The starting design is a 93-residue minibinder against a GIY-YIG catalytic domain protein from Pseudomonadota. All structures and changes in binding described here are computed, not measured in the laboratory.

Target sequence: MHRHPLAGQPAVYIMASGRNGVLYIGVTMNLPERVWQHKNSLDFDNFTARYNVHDLVWYELFEHMPAAIAKEKALKKWRREWKIRLIEEQNPEWLDLFAGLIR

Starting binder sequence: MITEKDAERFKEAVEEAVEDLKEDGANWLVLKMKVGNLKLLVLIYDPEAAETDEDLKEKMKEMREKRKEQVKLLEEEGGEYAEEVKELVNKND

The binder meets the target mainly through helix 1, strand 1 and the loop between them. On the helix, E16 and D24 form salt bridges with target R50 and R80, respectively, while A17 and D20 lie against target Y51. Along the strand, W28 rests on the target's S17–G21 loop, and L29 and L31 together cover target V22, R50 and Y51. Backbone hydrogen bonds join binder N27 to target N20 and binder K32 to target R50. Each mutant is built on the current lead, the best design up to that point.

## Mutant 1: W28→L

The W28→L variant is predicted to bind far more weakly than the starting design. The binder's tryptophan lies across target S17, G18, N20 and G21, whereas the leucine variant cannot be placed reliably on the target. Glycines leave the backbone exposed to a broad, flat ring, which a small branched side chain probably cannot replace. W28 stays.

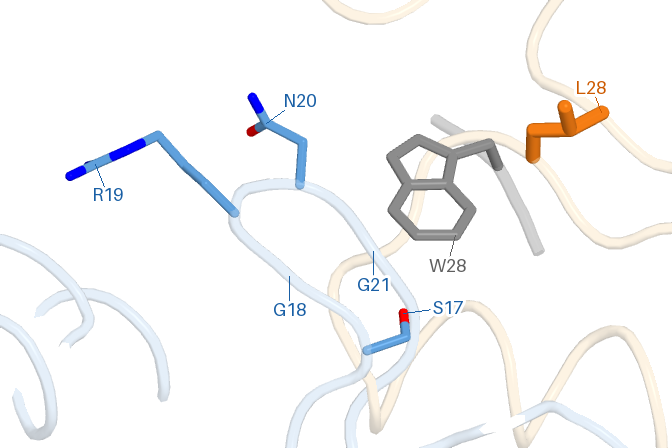
W28→L overlaid on the earlier pose beside target S17–G21, with the old side chain gray, the new one orange and target residues blue. Here and below, any dashes link polar atoms that lie close in one sampled model; the description keeps to bonds found in a majority of the models.

## Mutant 2: K68→E

With K68→E, the binder is expected to associate about as readily as the current lead. Position 68 is on helix 3, and neither side chain keeps contact with the target, which probably explains why reversing the charge matters so little. The edit is not retained.

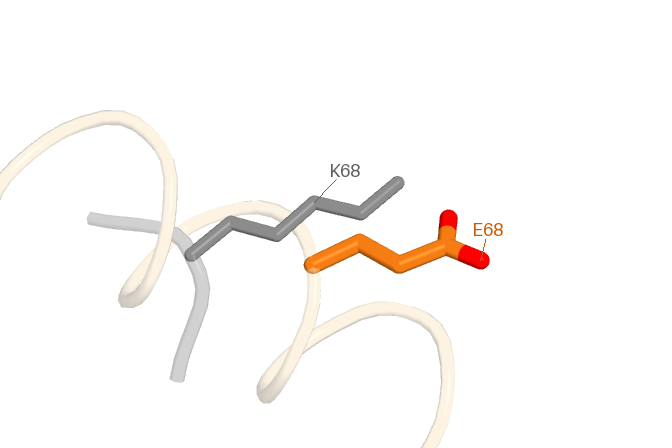
K68→E, with no target residue near enough to be drawn.

## Mutant 3: N27→L/V30→A

The N27→L/V30→A change leaves the binder's predicted affinity essentially unaltered. Loop residue 27 still touches target N20 and bonds to it through the backbone, which leucine can do as well as asparagine. Strand residue 30 only grazes target R50, Y51 and N52 in either form. The starting design remains the current lead.

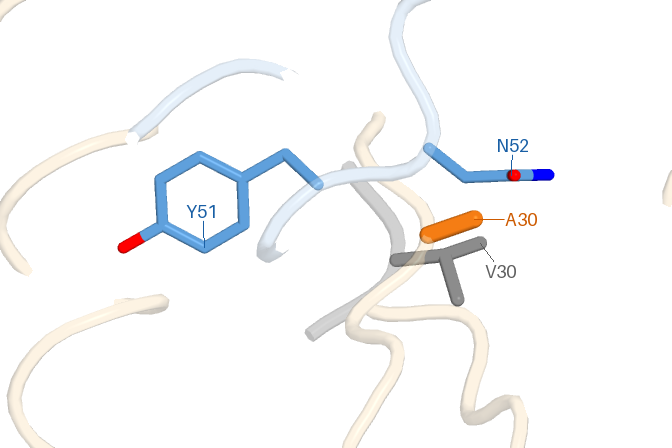
V30→A beside target Y51 and N52.

## Mutant 4: D20→V

The binder is changed by D20→V, and predicted binding improves. On helix 1, the aspartate touches target Y51 and hydrogen-bonds to it. Valine gives up that bond but packs against both F47 and Y51 of the target. This aromatic patch appears to prefer a nonpolar partner to a carboxylate, which is costly to remove from water. The mutant becomes the current lead.

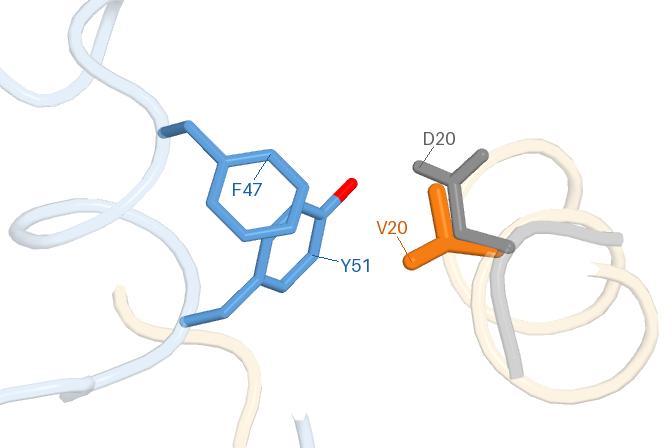
D20→V beside target F47 and Y51.

## Mutant 5: K32→R/D55→S

The K32→R/D55→S variant is expected to bind more strongly than the current lead. On strand 1, arginine keeps the backbone bond to target R50 and adds hydrogen bonds to target N52, H54 and the A49 backbone. On helix 3, serine trades a salt bridge with target R19 for a hydrogen bond to that residue's backbone. Either change could help, and this mutant does not separate them. Both are carried forward.

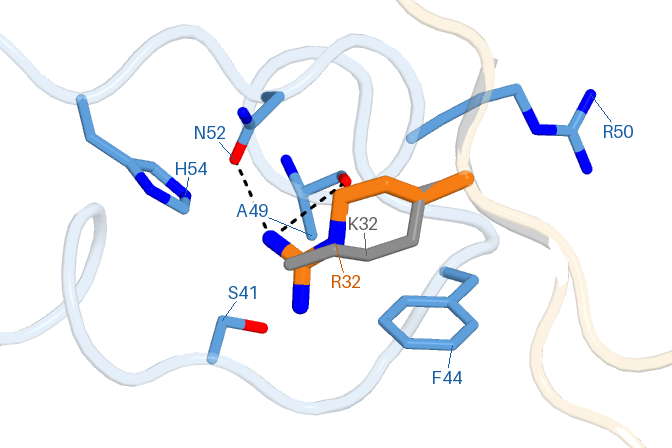
K32→R among target F44, A49, R50, N52 and H54.

## Mutant 6: W28→Y/R32→E

Carrying W28→Y/R32→E, the binder is predicted to associate less readily than the current lead. Tyrosine preserves a hydrogen bond to the target R19 backbone but no longer covers target S17 and G18. Glutamate keeps the backbone pairing with target R50 but loses the bonds to target A49, N52 and H54. The smaller ring, the lost bonds or both may be responsible, and neither edit is kept.

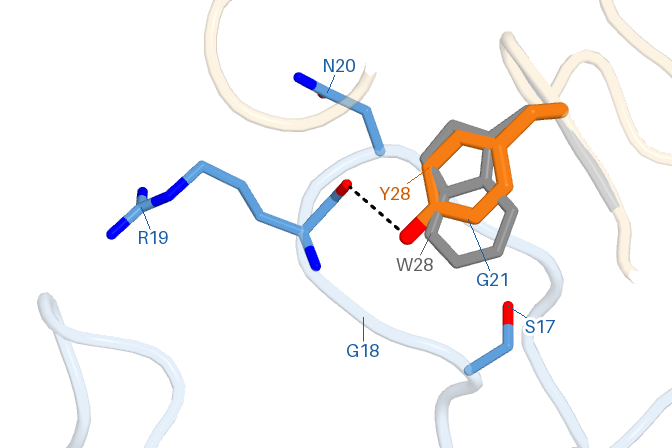
W28→Y against target residues S17–G21.

## Mutant 7: D24→Q/L29→I/V30→A

Together, D24→Q/L29→I/V30→A raise the binder's computed affinity. Glutamine still touches target V22 and bonds to the target L23 backbone, while a hydrogen bond from its own backbone to target R80 replaces the salt bridge. Isoleucine contacts target V22 and Y51 as leucine does, and alanine gives up packing against target N52. These contacts do not clearly explain the gain or single out an edit. All three enter the current lead.

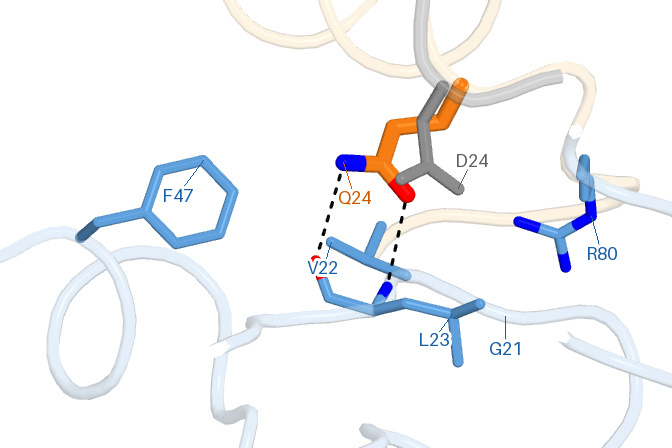
D24→Q near target V22, L23 and R80.

## Mutant 8: R32→K

The binder receives R32→K, with no net effect on predicted binding. Lysine retains the packing against target F44 and the backbone bond to target R50, but loses contact with target N52 and H54. Arginine's extra contacts thus seem dispensable here, suggesting that D55→S may have mattered more in mutant 5, although the backgrounds differ. The current lead keeps R32.

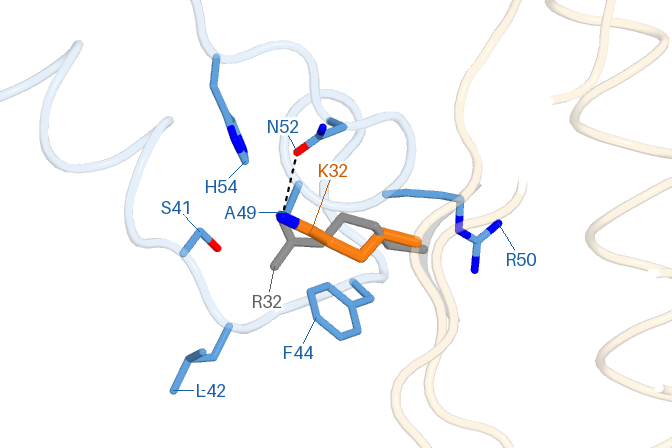
R32→K among target F44, R50, N52 and H54.

## Mutant 9: I29→Y/L31→V/S55→Y

The I29→Y/L31→V/S55→Y variant is predicted to bind far more weakly than the current lead. Binder Y29 leaves target Y51 for A49 and V53, the shorter V31 loses target R50 and Y51, and Y55 still touches target R19 but drops the bond to N20. Binder V20 also parts from target Y51, and binder R32 from target F44. Disruption of the nonpolar cluster around target Y51 is a likely cause. The edits are discarded.

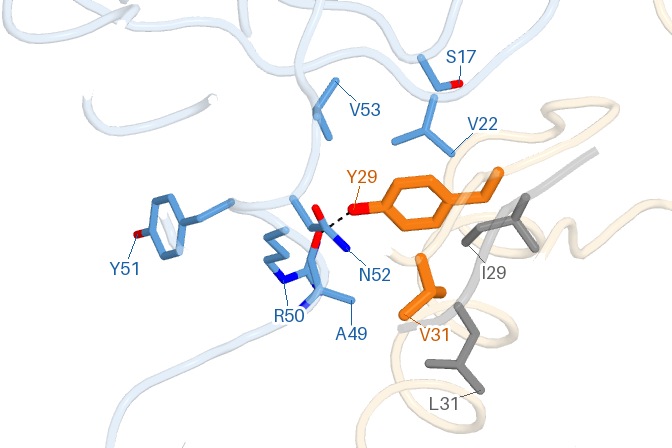
I29→Y and L31→V near target V22, A49, R50, Y51, N52 and V53.

## Mutant 10: Q24→D/M33→F/S55→G

With Q24→D/M33→F/S55→G, modelled association is less favorable than for the current lead. Aspartate restores the salt bridge to target R80, strand residue 33 only brushes target F44 either way, and glycine nearly loses contact with target R19 and drops the bond to N20. Binder N27 also separates from target N20, although binder E58 gains a salt bridge to target R19. A looser hold on this target loop may outweigh the added charge pairs. The current lead stands.

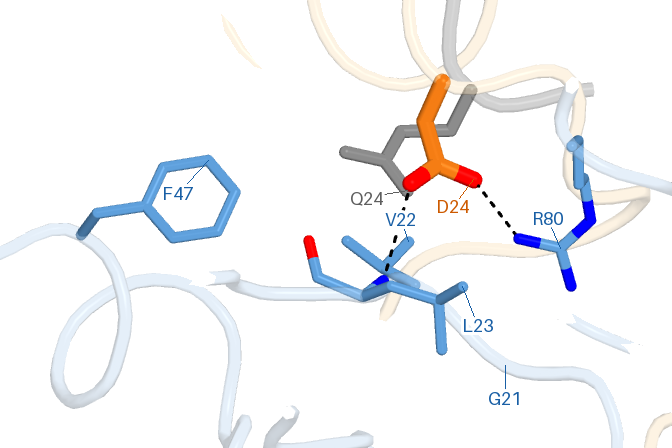
Q24→D near target V22, L23 and R80.

## Mutant 11: E16→F/I29→V

The E16→F/I29→V change lowers the binder's predicted affinity. Phenylalanine forfeits the salt bridge from helix 1 to target R50 and scarcely reaches target Y51. Valine still contacts target V22 and Y51, but with one carbon fewer than isoleucine. Both the missing charge pair and thinner packing are plausible causes, and neither edit is adopted.

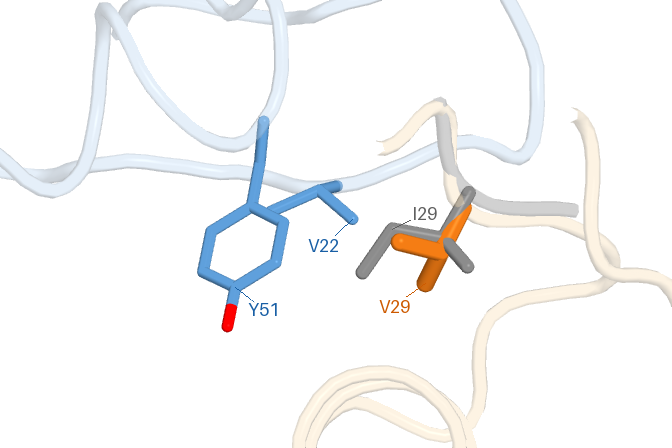
I29→V beside target V22 and Y51.

## Mutant 12: V20→F/L31→F

The binder is altered by V20→F/L31→F, and the predicted result is impaired binding. Binder F20 adds target V22 to its contacts with F47 and Y51, while binder F31 keeps target Y51 but loses R50. Next door, binder R32 loses both its packing against target F44 and its backbone bond to target R50. The two rings may crowd the interface and displace the strand. They are not carried forward.

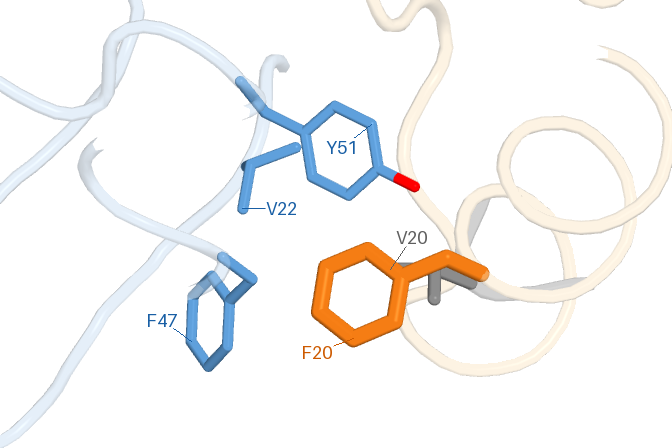
V20→F beside target V22, F47 and Y51.

## Mutant 13: S55→N

The S55→N variant is expected to bind on par with the current lead. Asparagine stays against target R19 but lacks serine's hydrogen bond to target N20. That bond therefore appears unnecessary when a compact, neutral side chain holds the position. S55 is retained.

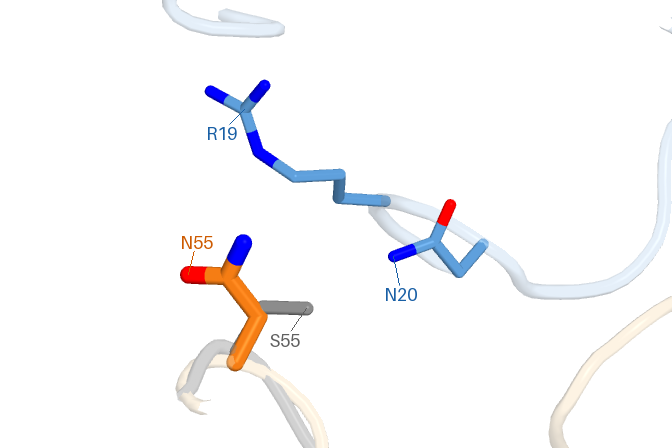
S55→N beside target R19 and N20.

## Mutant 14: L31→K

Bearing L31→K, the binder is predicted to associate less readily than the current lead. Lysine touches target Y51 and hydrogen-bonds to it, but loses leucine's packing against target R50. The salt bridge from binder E16 to that arginine also disappears, although binder R32 gains one with target D43. A positive charge probably fits poorly at a nonpolar site so near target R50. L31 stays.

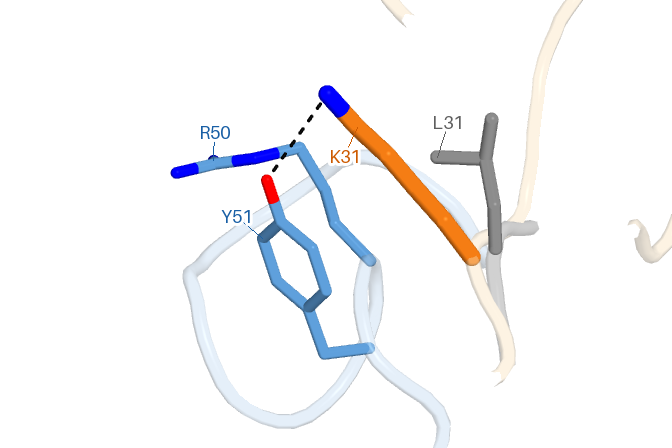
L31→K beside target R50 and Y51.

## Mutant 15: A13→V/I29→E/R32→Y

The A13→V/I29→E/R32→Y change sharply reduces computed affinity. On helix 1, V13 gains packing against target R50. Binder E29 leaves target Y51 and bonds to target N52 and H54, while the backbone of binder Y32 pairs with target Y51 instead of R50. The whole binder shifts, taking its V20 away from target F47 and Y51. A charge in the nonpolar cluster and altered strand pairing may both contribute. None of the edits is kept.

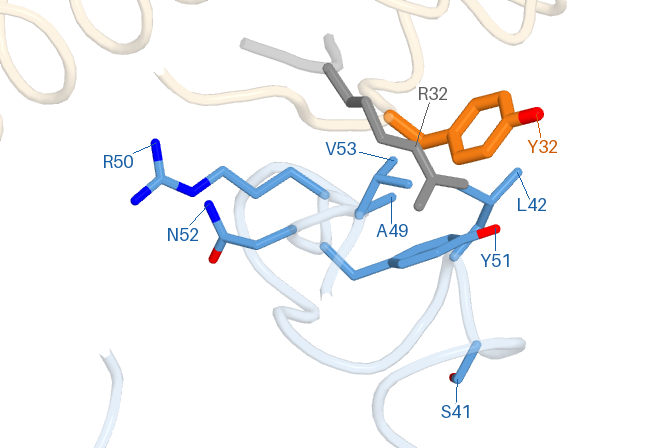
R32→Y near target R50, Y51, N52 and V53.

## Mutant 16: E16→K/A26→I/K59→R

The binder takes on E16→K/A26→I/K59→R, and a large loss of predicted binding follows. Lysine at 16 removes the salt bridge to target R50 and may repel that arginine. In the binder's loop, isoleucine contacts target V22 instead of G21, while binder N27 loses target N20 and binder W28 loses target S17, as if the extra bulk pushes the loops apart. Residue 59, on helix 3, makes no lasting target contact in either form. The current lead is unchanged.

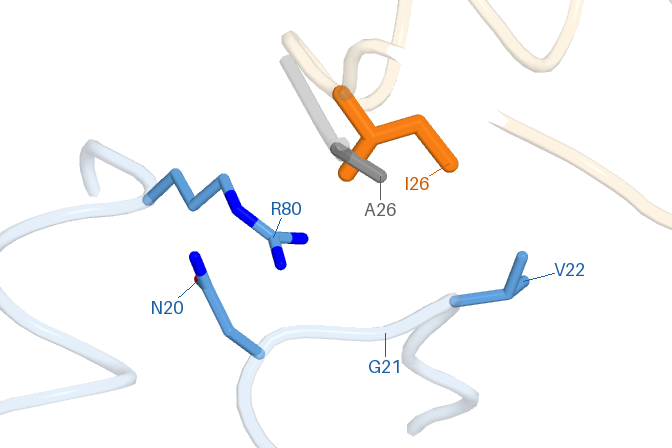
A26→I near target N20, G21, V22 and R80.

## The final design and what the target favors

The best design overall is mutant 7, which carries D20→V/D24→Q/L29→I/V30→A/K32→R/D55→S relative to the start. It is predicted to bind far better than the starting design, and its interface is modelled with confidence.

Final binder sequence: MITEKDAERFKEAVEEAVEVLKEQGANWIALRMKVGNLKLLVLIYDPEAAETDESLKEKMKEMREKRKEQVKLLEEEGGEYAEEVKELVNKND

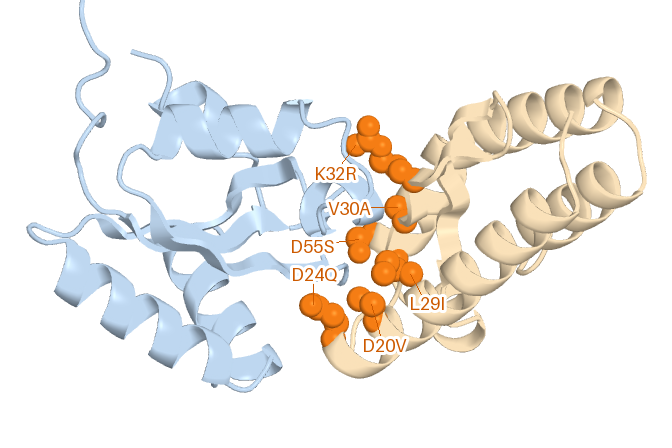
The final complex, with the target pale blue, the binder pale orange and side chains that differ from the start as orange spheres.

The predictions favor a binder that covers target V22, F47 and Y51 with moderately sized aliphatic side chains: valine at 20, isoleucine at 29 and leucine at 31. Single edits support nonpolar over charged residues at 20 and 31. They also favor tryptophan at binder position 28, spread across the target's S17–G21 loop.

Around this core, the evidence comes mostly from combined edits and is less certain. The favored binder has glutamate at 16 opposite target R50, glutamine at 24 by the target L23 backbone, and a small residue at 26. Arginine or lysine serves at 32, touching target F44 and pairing with the target R50 backbone, and serine or asparagine serves at 55, beside target R19.

The predictions argue against shrinking binder W28, removing the acid at 16, enlarging residue 26, or placing charges or aromatic rings at 20, 29 and 31. They favor preserving the packing around target Y51 and the backbone bonds to target N20 and R50 over adding salt bridges at the edge of the interface.